Student: A phenylalanine stands out on the target, a bacterial MaoC-like domain-containing protein, forming a greasy patch with a proline and a leucine. I have a nanobody design aimed there.

Target: MSALPPIRIDAVEAAPMVVWVRAMNDDNPIHVDPAVADALGFGPRTVNPGPMNLAYAMNLLLAATPDRPIAAIEARFLGNVQSGDSVRAEGTQEGDTATLRLVRAEDGAVLVDAVARLRE

Starting nanobody: QVQLVESGGGLVQAGGSLRLSCVVSGSIFSTSFYGWYRQAPGKQRELVAAININGGTNYVDSVKGRFTISKDNAKKTVYLQMNSLKPEDTADYFCNLIRQGRTFLQVWGQGTQVTVSS

Here is the predicted structure of the unmutated complex.
């Protein structure tokens, strides 16, 4: 089991959320309209779609093992990320399997956990 | 253990057509979203076309009107029909599966190479 070097993302950007919404036909307005997100109690900024949060965690593997593509990944979305939040990707790797998570930088709360299978 | 296997790539002259196939193993075909991505040398992988569970489709602007994504539930196969091919369409093409249920699952195929000569 090897720890992957963590990656911190300061101030998550709103623009990638719009691209995801279009690609996945996800029309939930909390992802693109801060006023709607605020009215529903999520706060005054847009909420990232779960798969975009997962992509931050996947970057651990792109950085640490760029020659091993991800064949599959299975994740749980445990908390929200809003535009402007700071998050940190963390993980470990053993053989063909990586265990990844995305945490809120402020308090360490786990926002995503995932298991990835790497291609040989 | 879901696997995706792409085929149908090859060398074709500009203006030509190719049909890519992505055969999906496993029992989750009809409950999944599918996309085709491409990656040219030295570039990031980019979404090209997507098809949702209900058959709704989306395309990036650079391929609209030329590429068509479709699926055949009986054959558990996703297709990308590529017409009016241009040299800038040269890339490795990858099938992608996403399923949201109790967990979020994403699976990639190994890719199939498309080369469009001028």

How does it sit?

Tutor: Numbering each chain sequentially, without an antibody scheme, that patch is the target's Phe77, Pro51 and Leu54. The nanobody's Phe104 rests on it, while its CDR3 and the following framework hydrogen-bond along the backbone of target Ala71, Ile73 and Ala75. All structures and binding changes here are computed, with no measurement to confirm them. Every swap is in the nanobody, and a mutant replaces the parent sequence only if predicted to bind better.

Student: What do N52W and T103M do?

Tutor: Asn52 in CDR2 grazes target Asn25, and Thr103 in CDR3 lies against target Glu74 and hydrogen-bonds to it. Computed binding goes down sharply, leaving no reliable pose. Methionine lacks a hydroxyl to offer the carboxylate, though the bulky tryptophan could also be responsible.

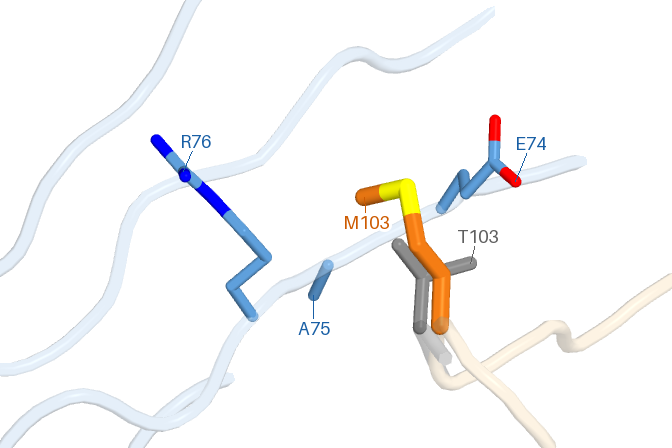
T103M near target Glu74, Ala75 and Arg76, with the old side chain gray, the new orange and target residues blue. These views use one predicted model apiece and draw its polar contacts as dashes; the text goes by what most predictions agree on, which may be fewer bonds.

Student: And F33G, I98F and L105S?

Tutor: Phe33 in CDR1 leans on target Met24. In CDR3, Ile98 meets target Trp20 and Met24, and Leu105 brushes target Ile73 and Glu74. Computed binding goes far down. No placement is trustworthy, perhaps because both side chains facing Met24 are reshaped at once.

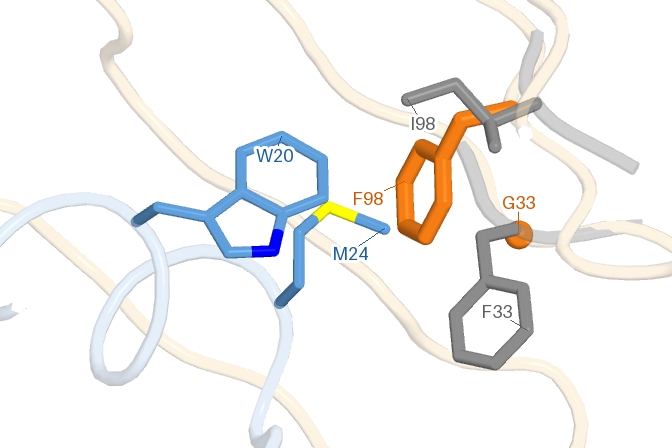
I98F and F33G overlaid on the parent's pose, near target Trp20 and Met24.

Student: How about N52L, I98V and L105I?

Tutor: The originals touch the target at Asn25, at Trp20 and Met24, and at Ile73 and Glu74, respectively. Down goes computed binding, by a lot, and the docking is uncertain. Valine and isoleucine keep the greasy character, so exact shape may matter, or else the loss of polar Asn52.

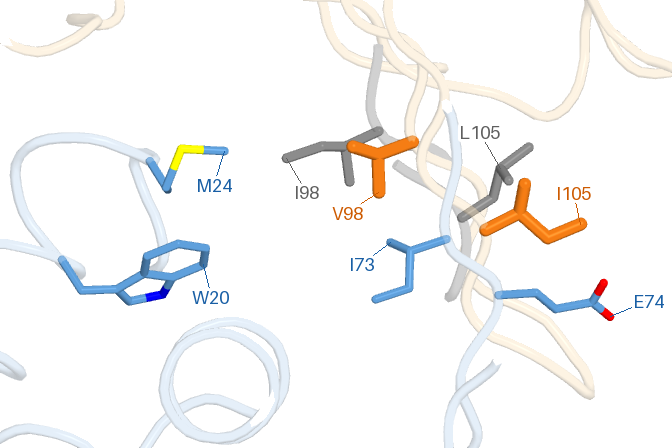
L105I and I98V with target Trp20, Met24, Ile73 and Glu74.

Student: What about F33P with L105W?

Tutor: Phe33 contacts target Met24, and Leu105 skims the target strand. Computed binding goes down steeply, with no dependable pose. Proline might distort CDR1, or tryptophan might crowd the strand.

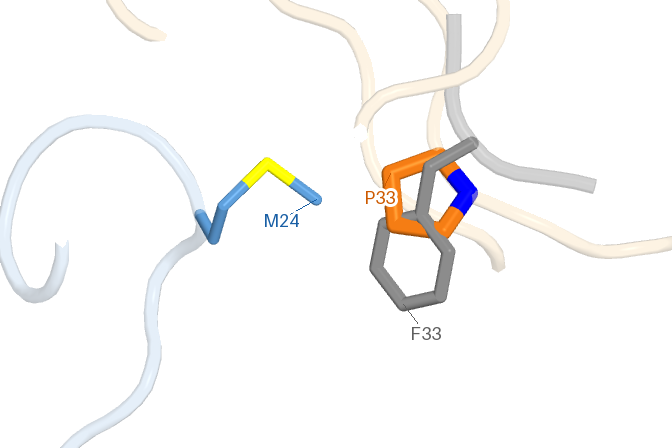
F33P overlaid on the parent's pose, beside target Met24.

Student: Suppose it's F33Q and F104V?

Tutor: Phe33 meets target Met24. Phe104 covers the greasy patch and makes a backbone hydrogen bond with target Ala75. Computed binding goes a long way down, and no clear complex emerges. Valine keeps the backbone groups but is probably too short to span the patch.

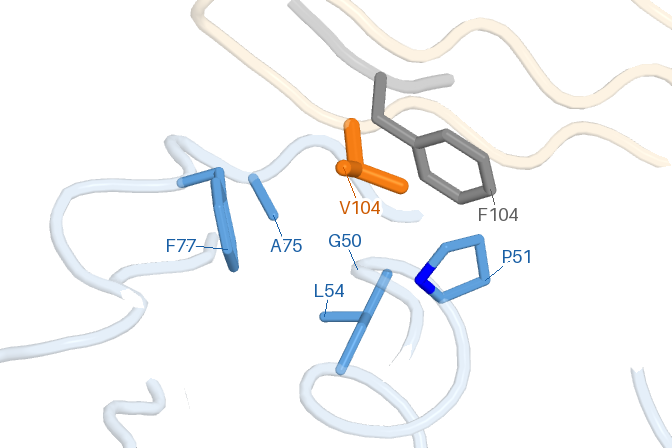
F104V with target Gly50, Pro51, Leu54, Ala75 and Phe77.

Student: And F33K with V107Q?

Tutor: Besides Phe33 on target Met24, this changes Val107, which sits against target Ala72. Computed binding goes down heavily, and the pose is unresolved. Both nonpolar contacts receive long, polar side chains, and either could be the cause.

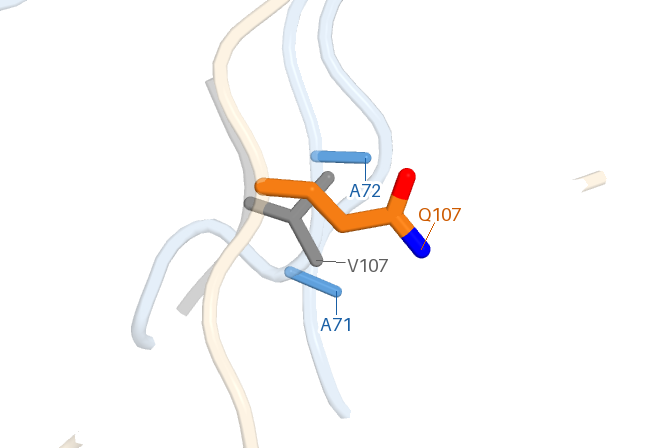
V107Q beside target Ala71 and Ala72.

Student: What about F33R with Q106M?

Tutor: Phe33 rests on target Met24, and Gln106 in CDR3 pairs backbone to backbone with target Ile73. Computed binding goes up, making this the parent sequence. The pose shifts: Met106 keeps the backbone bond, Arg33 only grazes Met24, and Ile98 loses its contact with Met24. Close packing there therefore seems dispensable. Methionine may suit the nonpolar strand better than glutamine, but neither swap can be credited alone.

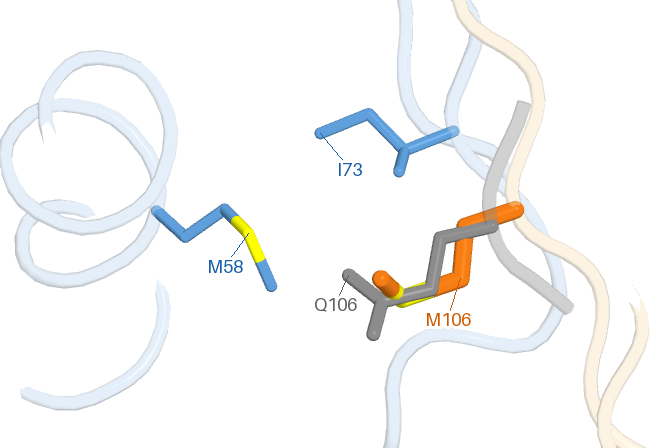
Q106M with target Met58 and Ile73.

Student: From there, T103S, F104S and L105D?

Tutor: Thr103 and now Leu105 lie against target Glu74, with Phe104 on the patch. Computed binding goes down sharply, without a credible pose. Serine at 104 probably leaves the patch uncovered, and aspartate would bring negative charge beside a glutamate.

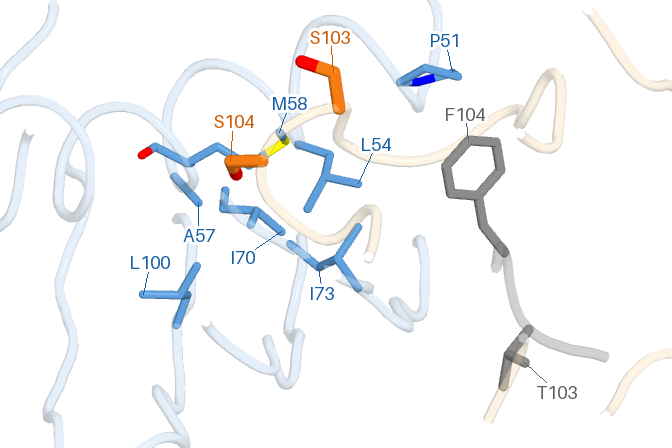
F104S and T103S overlaid on the parent's pose, with target residues including Pro51, Leu54 and Ile73.

Student: How do M106L and V107T fare?

Tutor: Met106 bonds to the backbone of target Ile73, and Val107 touches target Ala72. Computed binding goes far down, and the placement is unreliable. Leucine branches where methionine is flexible, and threonine turns a methyl into a hydroxyl. Even modest changes may disturb this close fit.

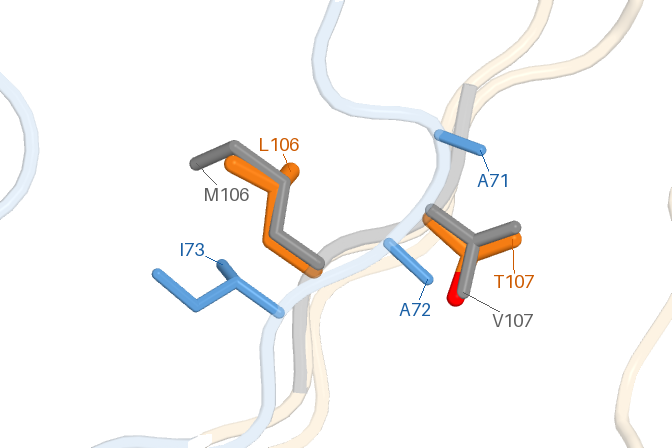
M106L and V107T along target Ala71, Ala72 and Ile73.

Student: And N58H, Q100E and R102G?

Tutor: Asn58 in CDR2 brushes target Asn25, while Gln100 and Arg102 in CDR3 have no lasting contact. Computed binding goes down a great deal. In a shifted pose, His58 rests on target Ala23 and hydrogen-bonds to its backbone, Glu100 grazes target Pro51, and Gly102 makes no steady contact. Thr103 stops packing against target Glu74. The new contacts may pull CDR3 out of place, or glycine may loosen it.

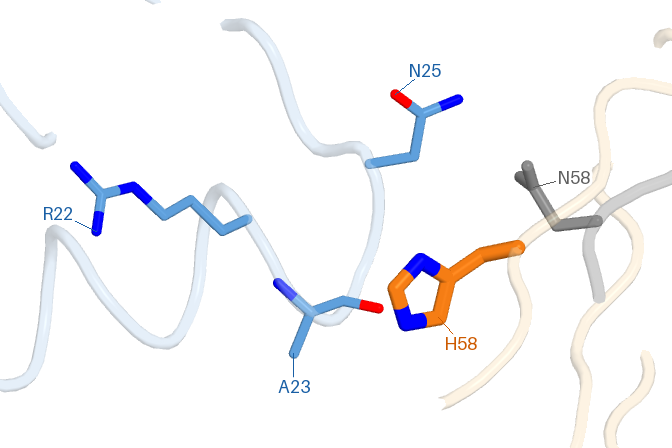
N58H near target Arg22, Ala23 and Asn25.

Student: What about Y34F, N52D and Q100E?

Tutor: Tyr34 in CDR1, Asn52 and Gln100 all lack steady target contact in this parent. Computed binding goes up, and the mutant becomes the parent sequence. The pose shifts, but none of the new residues touches the target consistently, so contacts don't explain the gain. Since Q100E also appears in the preceding mutant, it seems unlikely to account for that drop by itself.

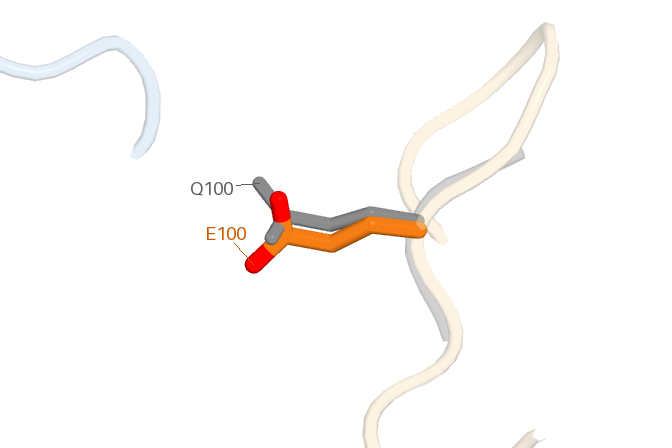
Q100E, with no target residue close enough to draw.

Student: Then T103I with V107N?

Tutor: Thr103 hydrogen-bonds to target Glu74, and Val107 meets target Ala72. Computed binding goes down steeply, with no settled pose. The swaps plausibly mismatch both spots, putting a hydrocarbon by a carboxylate and an amide by a methyl.

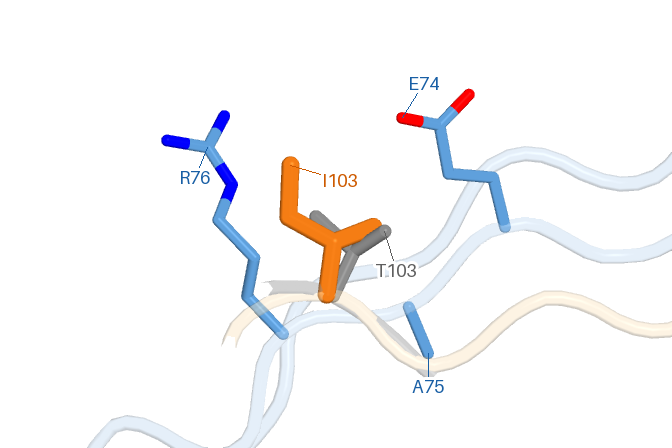
T103I with target Glu74, Ala75 and Arg76.

Student: And T103H, F104W and V107Y?

Tutor: The originals engage the target's Glu74, greasy patch and Ala72, respectively. Down goes computed binding, by a wide margin, and no pose is convincing. Every replacement is larger, so crowding may keep the backbones from pairing.

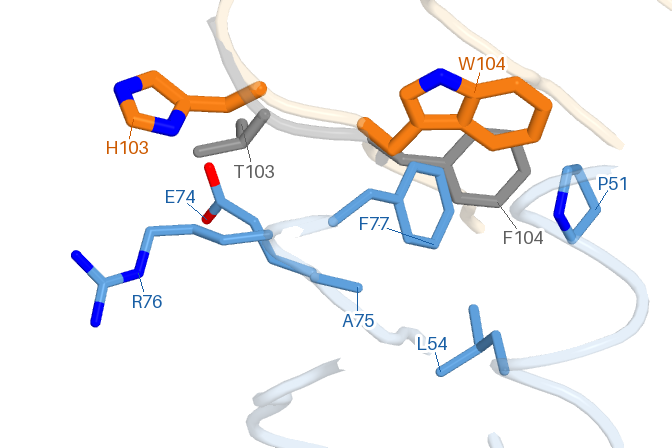
F104W and T103H overlaid on the parent's pose, with target residues including Pro51, Leu54, Glu74 and Phe77.

Student: How about N54G, G56I and N58F?

Tutor: None of these CDR2 residues holds a steady contact in this parent. Computed binding goes down. As the pose shifts, Phe58 settles on target Ala23, Ile56 skims target Asn25, and Gly54 stays clear, while Leu105 loses its packing with target Glu74. As with His58, contact at Ala23 may come at the expense of CDR3's fit.

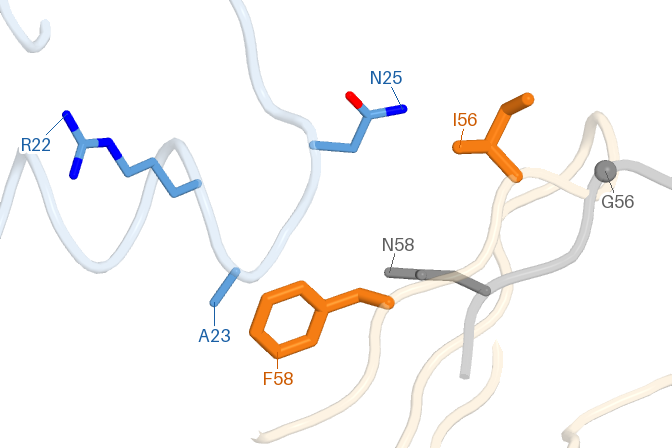
N58F and G56I near target Arg22, Ala23 and Asn25.

Student: What do F104I, L105F and V107R do?

Tutor: Phe104 covers the patch, Leu105 lies on target Glu74, and Val107 on target Ala72. Computed binding goes down heavily, and the docking is uncertain. Isoleucine is greasy but lacks a broad ring, and the two larger replacements may fit poorly along the strand.

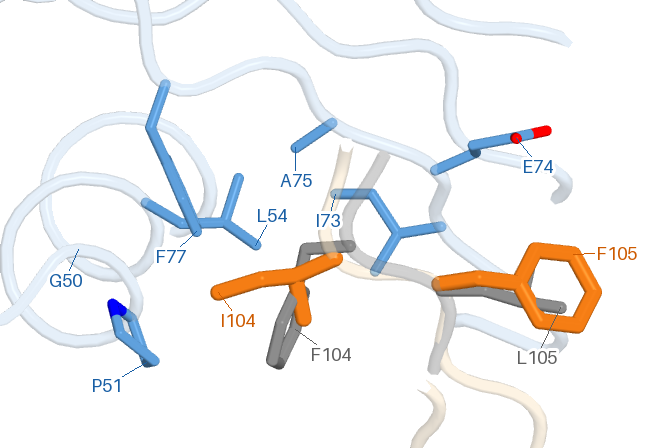
F104I and L105F overlaid on the parent's pose, with target residues including Pro51, Leu54, Glu74 and Phe77.

Student: And T103I with F104R?

Tutor: Thr103 bonds to target Glu74, and Phe104 contacts target Pro51, Leu54 and Phe77. Computed binding goes far down, with no reliable placement. The hydroxyl is gone and a charge faces a nonpolar patch, both likely costs.

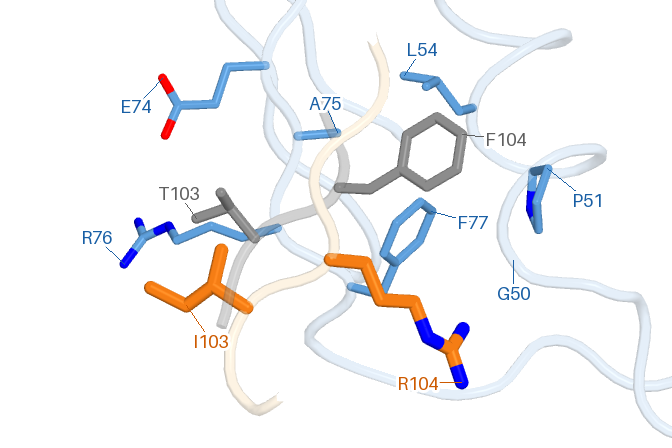
F104R and T103I with target residues including Pro51, Leu54, Glu74 and Phe77.

Student: Which design comes out best?

Tutor: The one carrying F33R, Y34F, N52D, Q100E and Q106M. Its computed binding is far above the start's, with moderate confidence in the predicted interface.

Final nanobody: QVQLVESGGGLVQAGGSLRLSCVVSGSIFSTSRFGWYRQAPGKQRELVAAIDINGGTNYVDSVKGRFTISKDNAKKTVYLQMNSLKPEDTADYFCNLIREGRTFLMVWGQGTQVTVSS

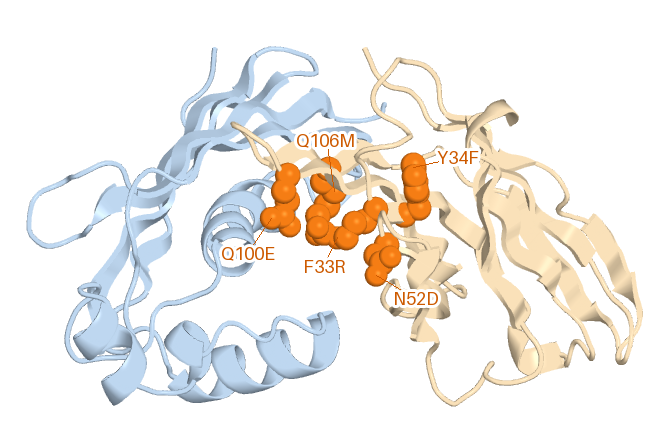
The whole final complex, target pale blue and nanobody pale orange, with side chains that differ from the start as orange spheres.

Student: So what does this target want?

Tutor: The predictions favor a binder that extends the target's sheet. Nanobody Phe104, Met106 and Trp108 pair through their backbones with target Ala75, Ile73 and Ala71. The backbones of Trp108 and Gly109 also hydrogen-bond to target Arg119, with Gln110 resting against it.

For side chains, they favor a small hydrogen-bond donor, threonine, at 103 and leucine at 105, both against target Glu74. Between them belongs phenylalanine, covering target Pro51, Leu54 and Phe77. Flexible, nonpolar methionine is favored at 106, and compact valine at 107 against target Ala72.

They argue against replacing Thr103, Phe104, Leu105 or Val107, since every mutant that does so loses heavily in computed binding, and against reaching toward target Ala23 with CDR2 at the cost of CDR3 packing. Because swaps always come in groups, the evidence is firmer for preserving this stretch as a whole than for any single residue.